Engineer: What is the target?

Analyst: It is a retrotransposon Copia-like N-terminal domain-containing protein from Eragrostis curvula, possibly just one domain of it.

Engineer: The target sequence is: MTAESHMKNIKPFNGIDFPLWKEKVQDILKSLELDYVLHKDKPLPPSSDIEEYDEKMHEYQLKLEKWEKDNKFAKRIIKRSISEGIKGEFDDNEDTTASELFFLIELEHKRVSTRFLFTRLTTLRYDGYSGIVKHIRSMYDIAYELRSFGIELSDSFLEHCVETSLVNP

The starting design, a 69-residue minibinder, is: MSEELEDAIDELIGAQEELIEQGVSSPEAKIAIAIARELIDEVEESDDSDEEKIERLEEQVEYIKSLLQ

The two are predicted to dock like this:
């Protein structure tokens, strides 16, 4: 039977598995030759005081027209890739570019991930019988991941988290 | 733009995405994807009725579906 009644789009991002979402969206945009919109700036008009202004202005207008269509299409792809339940969390309007929208989604992921990791670091407890070295290493791995998001933890704070994790009631 | 026209555009974009995700690289698939993009751009600028636009979009969806595995 045909696939028309069961055709599946990219599963909408609902806050889970951000790396998979990012890869899928970037692959789709690349296949459609839209990935440049995420990395290159909106075209700007030439200065009014340069030689060949009319020619440069015409070139600008053509680039802008293409960019506007590409930006609109890329934005539509990105919006389709996120669930309706989370779309309202992003400050998006007609003037928001595809690059800005993509950045806002990534920024929200960073915020949520940082909060989760910090909570886990401060509440993790050793079970009392597994490998204690493995437990401590996992705590330092959390701190390392927080550094990748730009959160630096002092040695004394981290030592305190480790000490607290080893205390039984 | 009507909700029905927006839905038809979204359906065509979804078909493009599925064809890309399946990795279909035949010349027919590449042409179908390009035609879909041009059609979407055209219907957003056209003075045609929404009914005419939707019909054209749906025809391209059916063609892309015929290329899916």
């Amino acid at each position: 039977m045909t696939a028309e009644s069961h055709m599946k789009n990219i599963k909408p991002f609902n806050g889970i598995d951000f790396p998979l979402w990012k890869e899928k969206v970037q692959d789709i945009l690349k296949s459609l030759e839209l990935d440049y919109v995420l990395h290159k700036d909106k075209p700007l008009p030439p200065s009014s005081d340069i030689e060949e202004y009319d020619e440069k202005m015409h070139e600008y207008q053509l680039k802008l027209e293409k960019w506007e269509k590409d930006n609109k299409f890329a934005k539509r792809i990105i919006k389709r890739s996120i669930s309706e339940g989370i779309k309202g969390e992003f400050d998006d309007n007609e003037d928001t570019t595809a690059s800005e929208l993509f950045f806002l989604i990534e920024l929200e992921h960073k915020r949520v991930s940082t909060r989760f990791l910090f909570t886990r670091l401060t509440t993790l407890r050793y079970d009392g019988y597994s490998g204690i070295v493995k437990h401590i290493r996992s705590m330092y791995d959390i701190a390392y991941e927080l550094r990748s998001f730009g959160i630096e933890l002092s040695d004394s704070f981290l030592e305190h988290c480790v000490e607290t994790s080893l205390v039984n009631p | 733009m009507s909700e029905e026209l927006e839905d038809a555009i979204d359906e065509l974009i979804g078909a493009q995405e599925e064809l890309i995700e399946q990795g279909v690289s035949s010349p027919e698939a590449k042409i179908a994807i390009a035609i879909a993009r041009e059609l979407i751009d055209e219907v957003e600028e056209s003075d045609d009725s929404d009914e005419e636009k939707i019909e054209r979009l749906e025809e391209q969806v059916e063609y892309i579906k015929s290329l899916l595995q």

Where is the site?

Analyst: It lies on the target's helices, where nonpolar I28, L32, L34, F73 and I77 sit among basic K69, K72, R76 and R80, acidic E65 and D70, and polar S31. The binder faces it with helices 1 and 2. All structures and outcomes here are model predictions, so experiments might show different effects on binding.

Engineer: Take the binder changes G14L and I40M together. G14 on helix 1 grazes the target's R80, and I40 on helix 2 rests against F73.

Analyst: The pair is predicted to impair binding severely, with no reliable pose. Either side chain might crowd the interface, but this variant cannot tell us which.

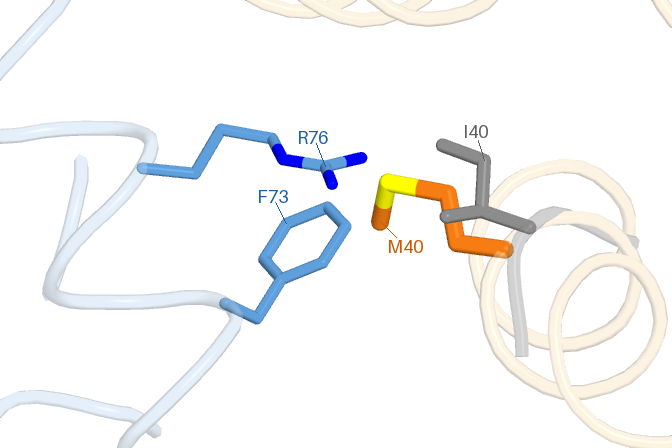
I40M near the target's F73 and R76, overlaid on the parent pose, with the old side chain gray, the new one orange and target residues blue. Dashes in these pictures mark polar contacts in a single prediction; some don't hold up in repeat predictions, and the text doesn't count them.

Engineer: What about E45P? The binder's E45, on helix 2, forms a salt bridge with the target's K69.

Analyst: A large destabilization of the complex is predicted. P45 makes no lasting target contact, though the binder's E21 gains a bridge to K24. Proline removes the charge and lacks a backbone NH, so it may also distort the helix.

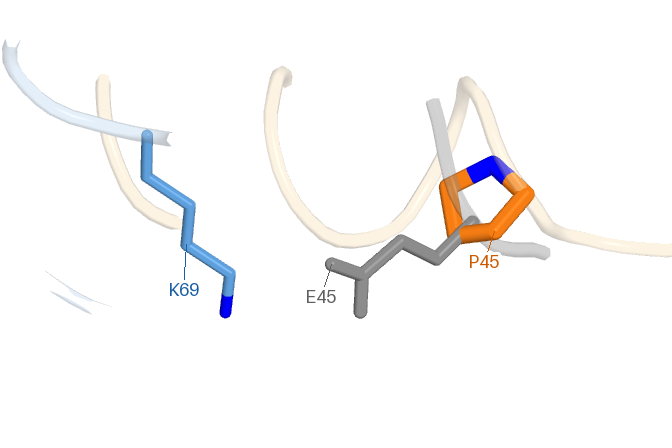
E45P beside the target's K69.

Engineer: And D10Q with E21Y, both on helix 1? D10 has a backbone hydrogen bond with the target's R80, and E21 lies against I28.

Analyst: Together they are predicted to impair binding sharply, and the placement becomes uncertain. Two acids disappear opposite a largely basic site, but their effects cannot be separated here.

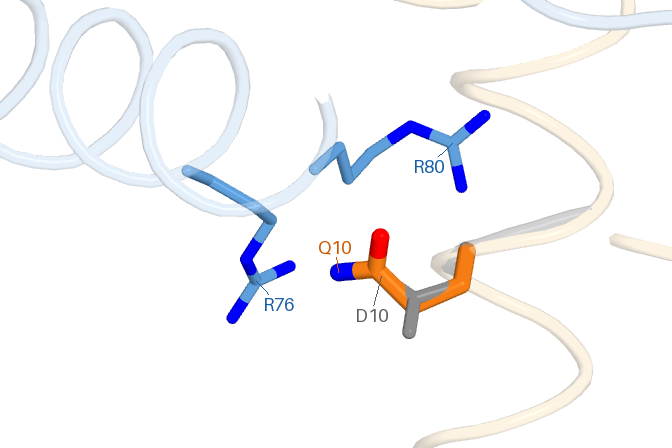
D10Q near the target's R76 and R80, overlaid on the parent pose.

Engineer: How does I40V fare, at the binder position that meets F73?

Analyst: It is predicted to improve binding, and this variant becomes the parent sequence. V40 still meets F73, while the binder's Q16, D41 and E44 gain packing against the target's L32, K69 and K72, respectively. Valine is one carbon smaller, which may let the helices settle closer.

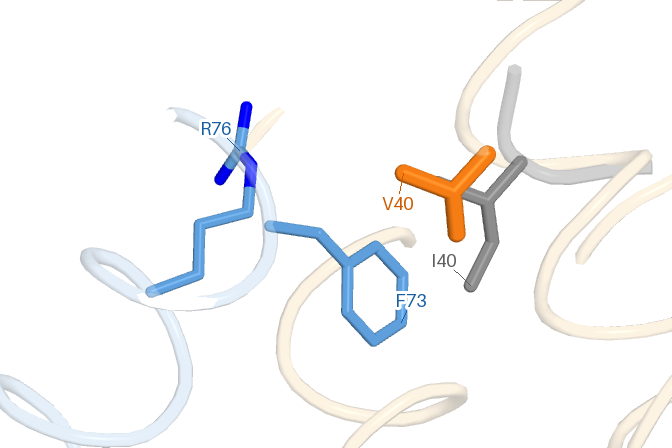
I40V with the target's F73 and R76.

Engineer: What does E44D do? On binder helix 2, E44 lies along the target's K72 and forms salt bridges with K72 and R76.

Analyst: Predicted binding is essentially unchanged, so the parent sequence stays. D44 keeps both interactions with K72 but loses R76. Apparently a shorter acid with one bridge suffices.

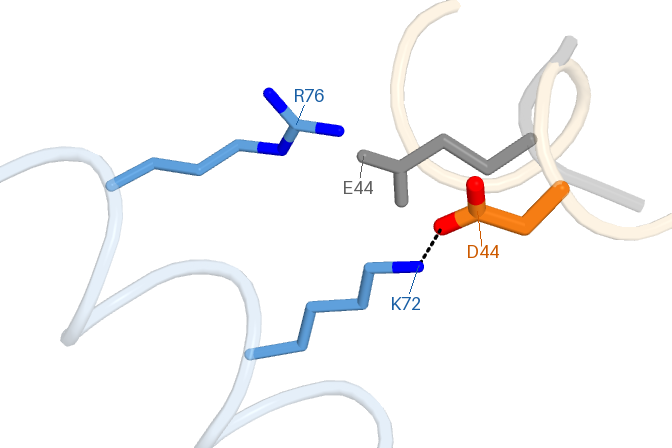
E44D with the target's K72 and R76, the parent overlaid on the variant's pose.

Engineer: And I33L? The binder's I33, on helix 2, only brushes the target's L32.

Analyst: This is predicted to leave binding about the same and is not kept. L33 also just brushes L32, while the binder's Q16 and E21 lose their packing on L32 and I28. The two similar side chains seem interchangeable here.

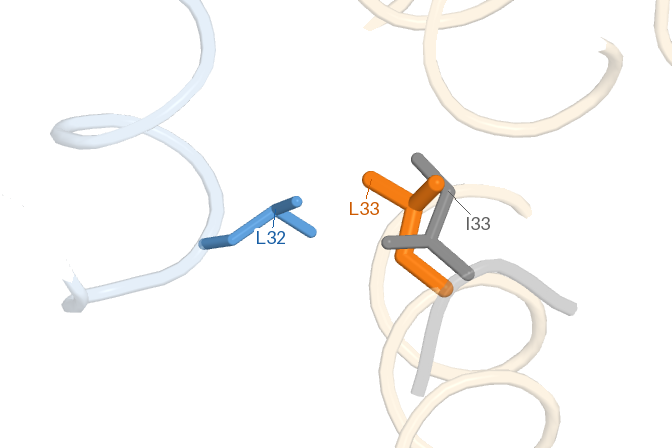
I33L beside the target's L32.

Engineer: Consider R37E with E44Q. R37, on binder helix 2, hydrogen-bonds to the backbone of the target's K69, bridges to D70 and lies against F73. E44 pairs with K72 and R76.

Analyst: This variant is predicted to destabilize the complex greatly, leaving no dependable pose. An acid at 37 could repel D70, and glutamine at 44 cannot form salt bridges. Either or both may be responsible.

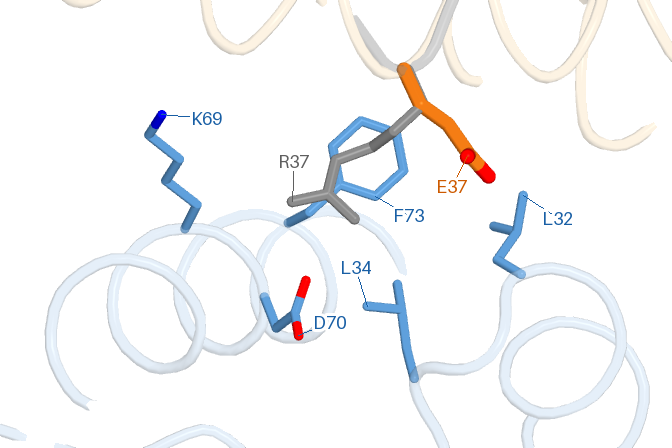
R37E near the target's K69, D70 and F73, overlaid on the parent pose.

Engineer: What happens with E17R? E17, on binder helix 1, touches the target's I28 and R80 and forms a salt bridge with R80.

Analyst: It is predicted to impair binding drastically, and no trustworthy pose emerges. The likely reason is that a positive charge now faces R80 where a negative one paired with it.

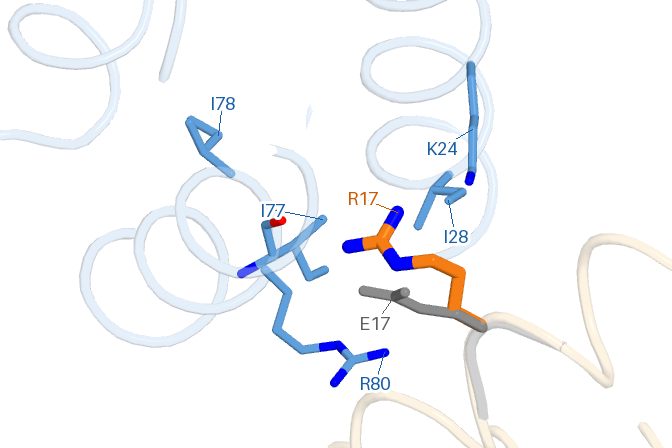
E17R near the target's I28, I77 and R80, overlaid on the parent pose.

Engineer: How about E21Y alone, where the binder's glutamate lies against I28?

Analyst: Predicted binding hardly moves, and the parent sequence stays. Y21 reaches the target's N9, I10, K24 and I28 and hydrogen-bonds to the K24 backbone, so extra contacts need not help. This also points toward D10Q as the trouble in the earlier pair, although that variant still had I40.

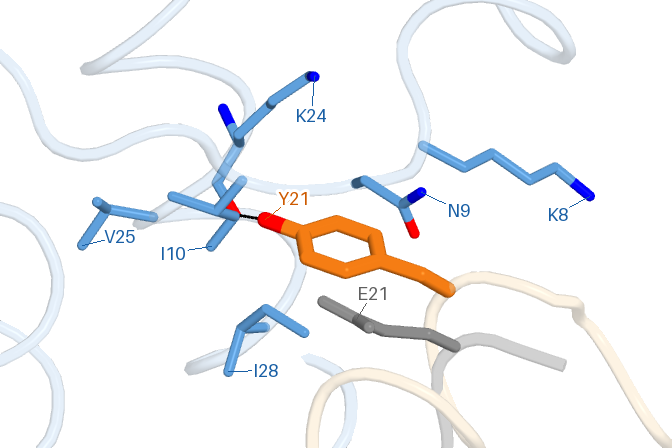
E21Y with the target's N9, I10, K24 and I28.

Engineer: And I33N, at the binder position that skims L32?

Analyst: That change is predicted to destabilize the complex. N33 packs against L32, and the binder's Q16 and E21 lose their packing. I33L loses the same contacts harmlessly, so they don't explain it. Perhaps a polar amide suits this nonpolar spot, or the helix itself, less well.

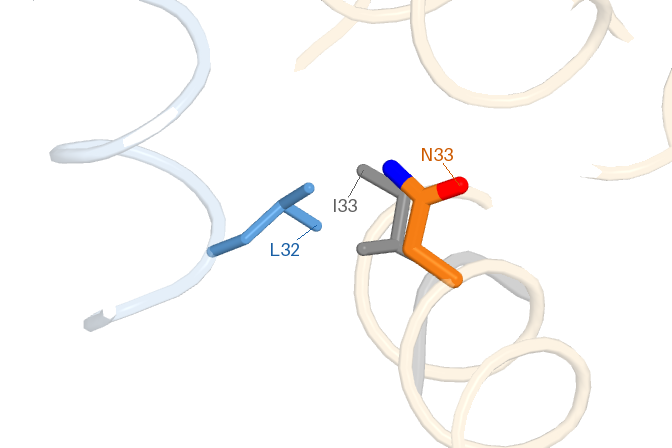
I33N beside the target's L32, the parent overlaid on the variant's pose.

Engineer: Now D10A with Q16Y, on binder helix 1. In the parent sequence, D10 meets the target's R80 through packing, a salt bridge and a backbone hydrogen bond. Q16 touches L32.

Analyst: They are predicted to impair binding heavily, with no clear docking. Alanine cannot pair with R80, and tyrosine may be too bulky. Both variants that remove D10 fare badly, but neither isolates it.

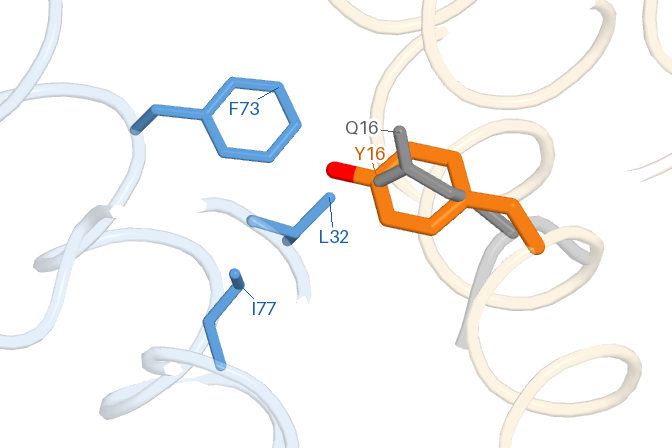
Q16Y near the target's L32, F73 and I77, overlaid on the parent pose.

Engineer: What about E17A with L68I? The binder's E17 contacts I28 and R80, while its L68, in a loop, has no lasting target contact.

Analyst: The combination is predicted to impair binding. A17 only grazes I28, I68 stays off the target, and the binder's D41 loses K69. The missing bridge to R80 is a plausible cause, though not separated from L68I here.

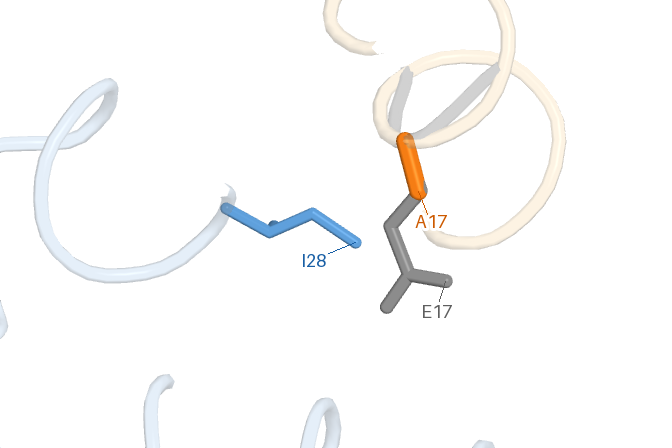
E17A beside the target's I28, the parent overlaid on the variant's pose.

Engineer: Take E44K, replacing the binder acid that pairs with K72 and R76.

Analyst: It is predicted to destabilize the complex severely, and the pose is unreliable. Lysine probably repels both basic partners. Since aspartate is tolerated, charge seems to matter more than length.

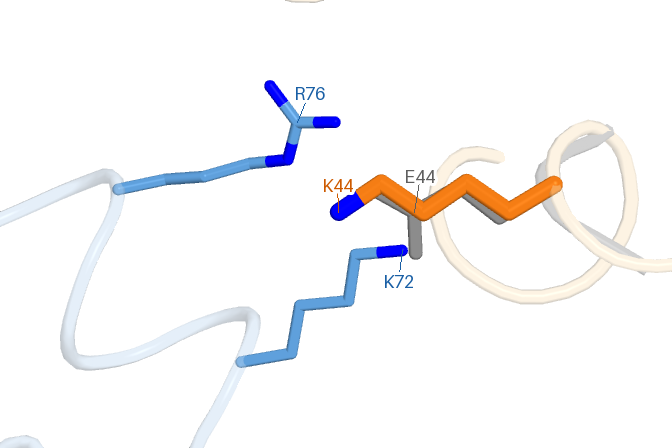
E44K near the target's K72 and R76, overlaid on the parent pose.

Engineer: And R37V, replacing the binder arginine that contacts K69, D70 and F73?

Analyst: Valine is predicted to impair binding greatly, with no settled pose. It can supply neither the salt bridge nor the side-chain hydrogen bond, and may be too short to cover F73.

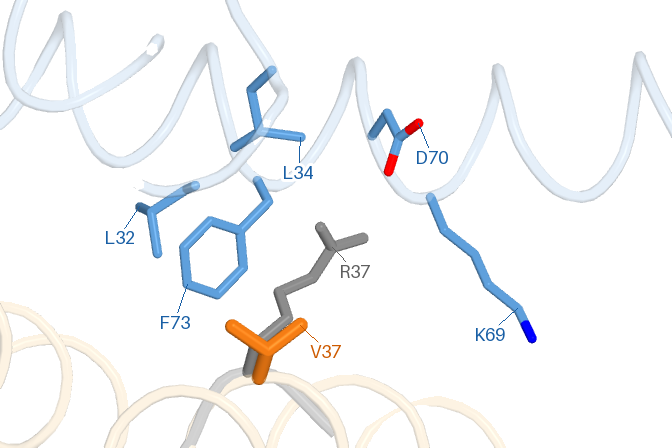
R37V near the target's K69, D70 and F73, overlaid on the parent pose.

Engineer: What of Q16M with E44D? The binder's Q16 rests on L32, and E44 bridges to K72 and R76.

Analyst: This pair is predicted to stabilize the complex, and both changes join V40 in the parent sequence. M16 packs against F73 instead of L32, and D44 keeps only the K72 bridge. E44D alone is neutral, so methionine probably supplies the gain, its flexible nonpolar chain suiting the aromatic ring.

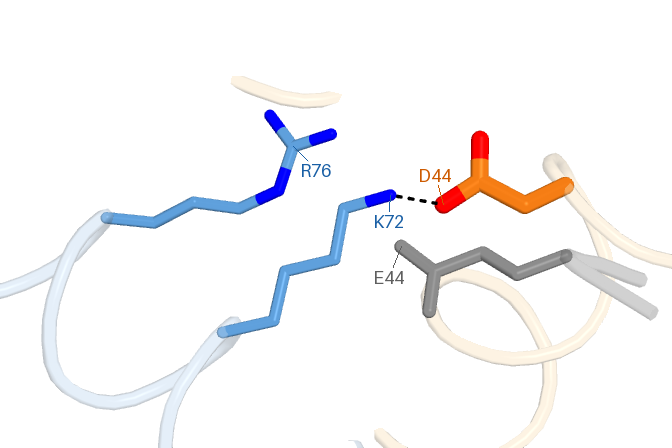
E44D with the target's K72 and R76.

Engineer: How does R37I fare? The binder's R37 still contacts the K69 backbone, D70 and F73.

Analyst: It is predicted to impair binding. I37 retains F73 but loses both polar interactions, while the binder's D44 gains a bridge to R76. The loss is milder than with valine, though the parent sequence differs. Nonpolar packing apparently cannot replace arginine's polar links.

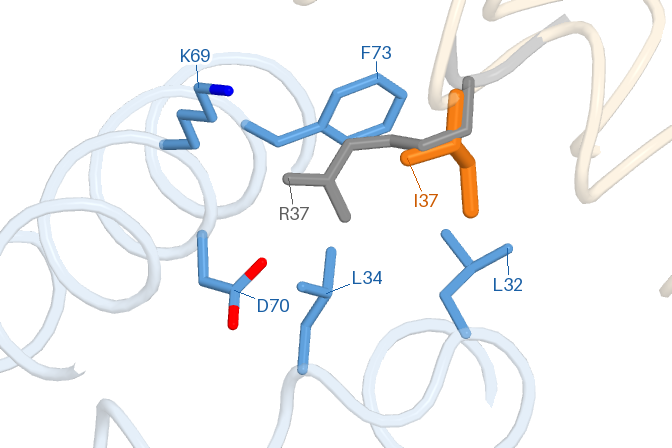
R37I with the target's K69, D70 and F73.

Engineer: And E17A by itself? The binder's E17 now touches I28, I77 and R80, with its salt bridge to R80.

Analyst: Alone, it is predicted to destabilize the complex. A17 makes only a faint contact with I28, and the binder's D10 also loses its packing and bridge with R80. E17 may help hold that arginine in place for both acids.

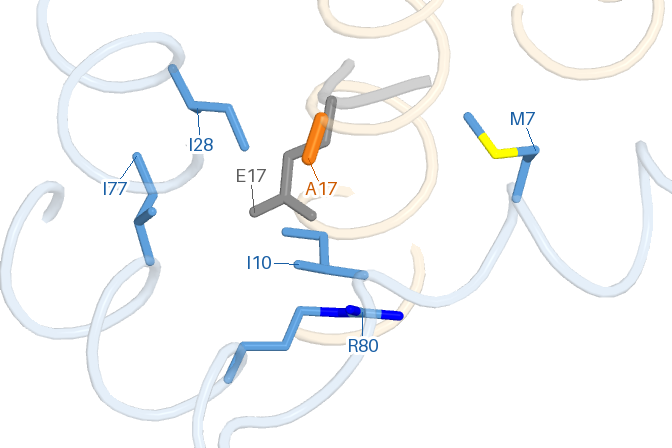
E17A with the target's I28, I77 and R80.

Engineer: What about E21L with L68I? The binder's E21 now just grazes I28, and L68 has no steady partner on the target.

Analyst: Predicted binding is much the same, so neither is kept. The binder's L21 and I20 pack against I28, D44 gains K72 packing and an R76 bridge, and I68 stays clear. Meanwhile, its E6 loses the bridge to R76 and E17 loses I77. The gains and losses may cancel.

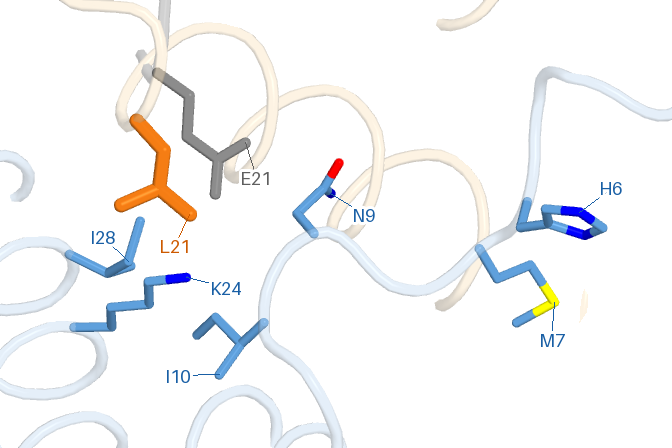
E21L with the target's I10, K24 and I28.

Engineer: And E21L with I33L? In the binder, E21 lightly touches I28, and I33 lightly touches L32.

Analyst: This is predicted to have no appreciable effect on binding, and the parent sequence stands. The binder's L21 packs against K24 and I28, I20 gains I28, and L33 has no lasting contact. Added packing at this edge seems to count for little.

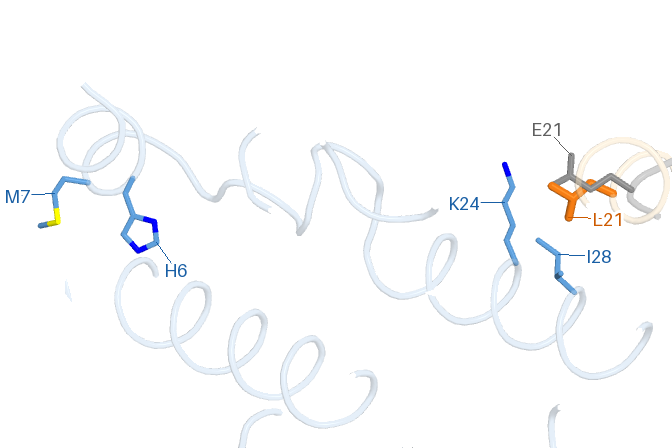
E21L with the target's K24 and I28.

Engineer: Which design is best overall?

Analyst: The one carrying Q16M, I40V and E44D, which is predicted to bind far better than the start, with a confidently modelled interface. Its sequence is: MSEELEDAIDELIGAMEELIEQGVSSPEAKIAIAIARELVDEVDESDDSDEEKIERLEEQVEYIKSLLQ

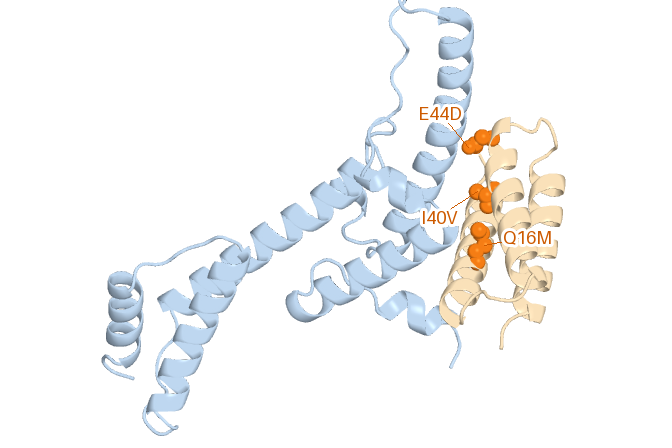
The final complex, with the target pale blue, the binder pale orange and the side chains that differ from the start as orange spheres.

Engineer: What does this target want from a binder?

Analyst: The predictions favor nonpolar cover for the target's F73, surrounded by matched charges. The binder's I13, M16 and V40 provide that cover, with valine preferred to isoleucine at 40, while I20 meets S31 and L32. They favor arginine at binder position 37 for D70, the K69 backbone and F73, and acids facing the basic residues: E17 and probably D10 for R80, and aspartate or glutamate at 44 for K72. The binder's E6 and E45 add bridges to R76 and K69, though their individual worth is unclear.

Binder position 21 accepts tyrosine or leucine without a predicted gain, and 33 does better with isoleucine or leucine than asparagine. The predictions argue against positive charges at 17 or 44, alanine at 17, valine or isoleucine at 37, and proline at 45. Larger side chains at 14 and tyrosine at 16 are suspect, but appear only alongside other changes.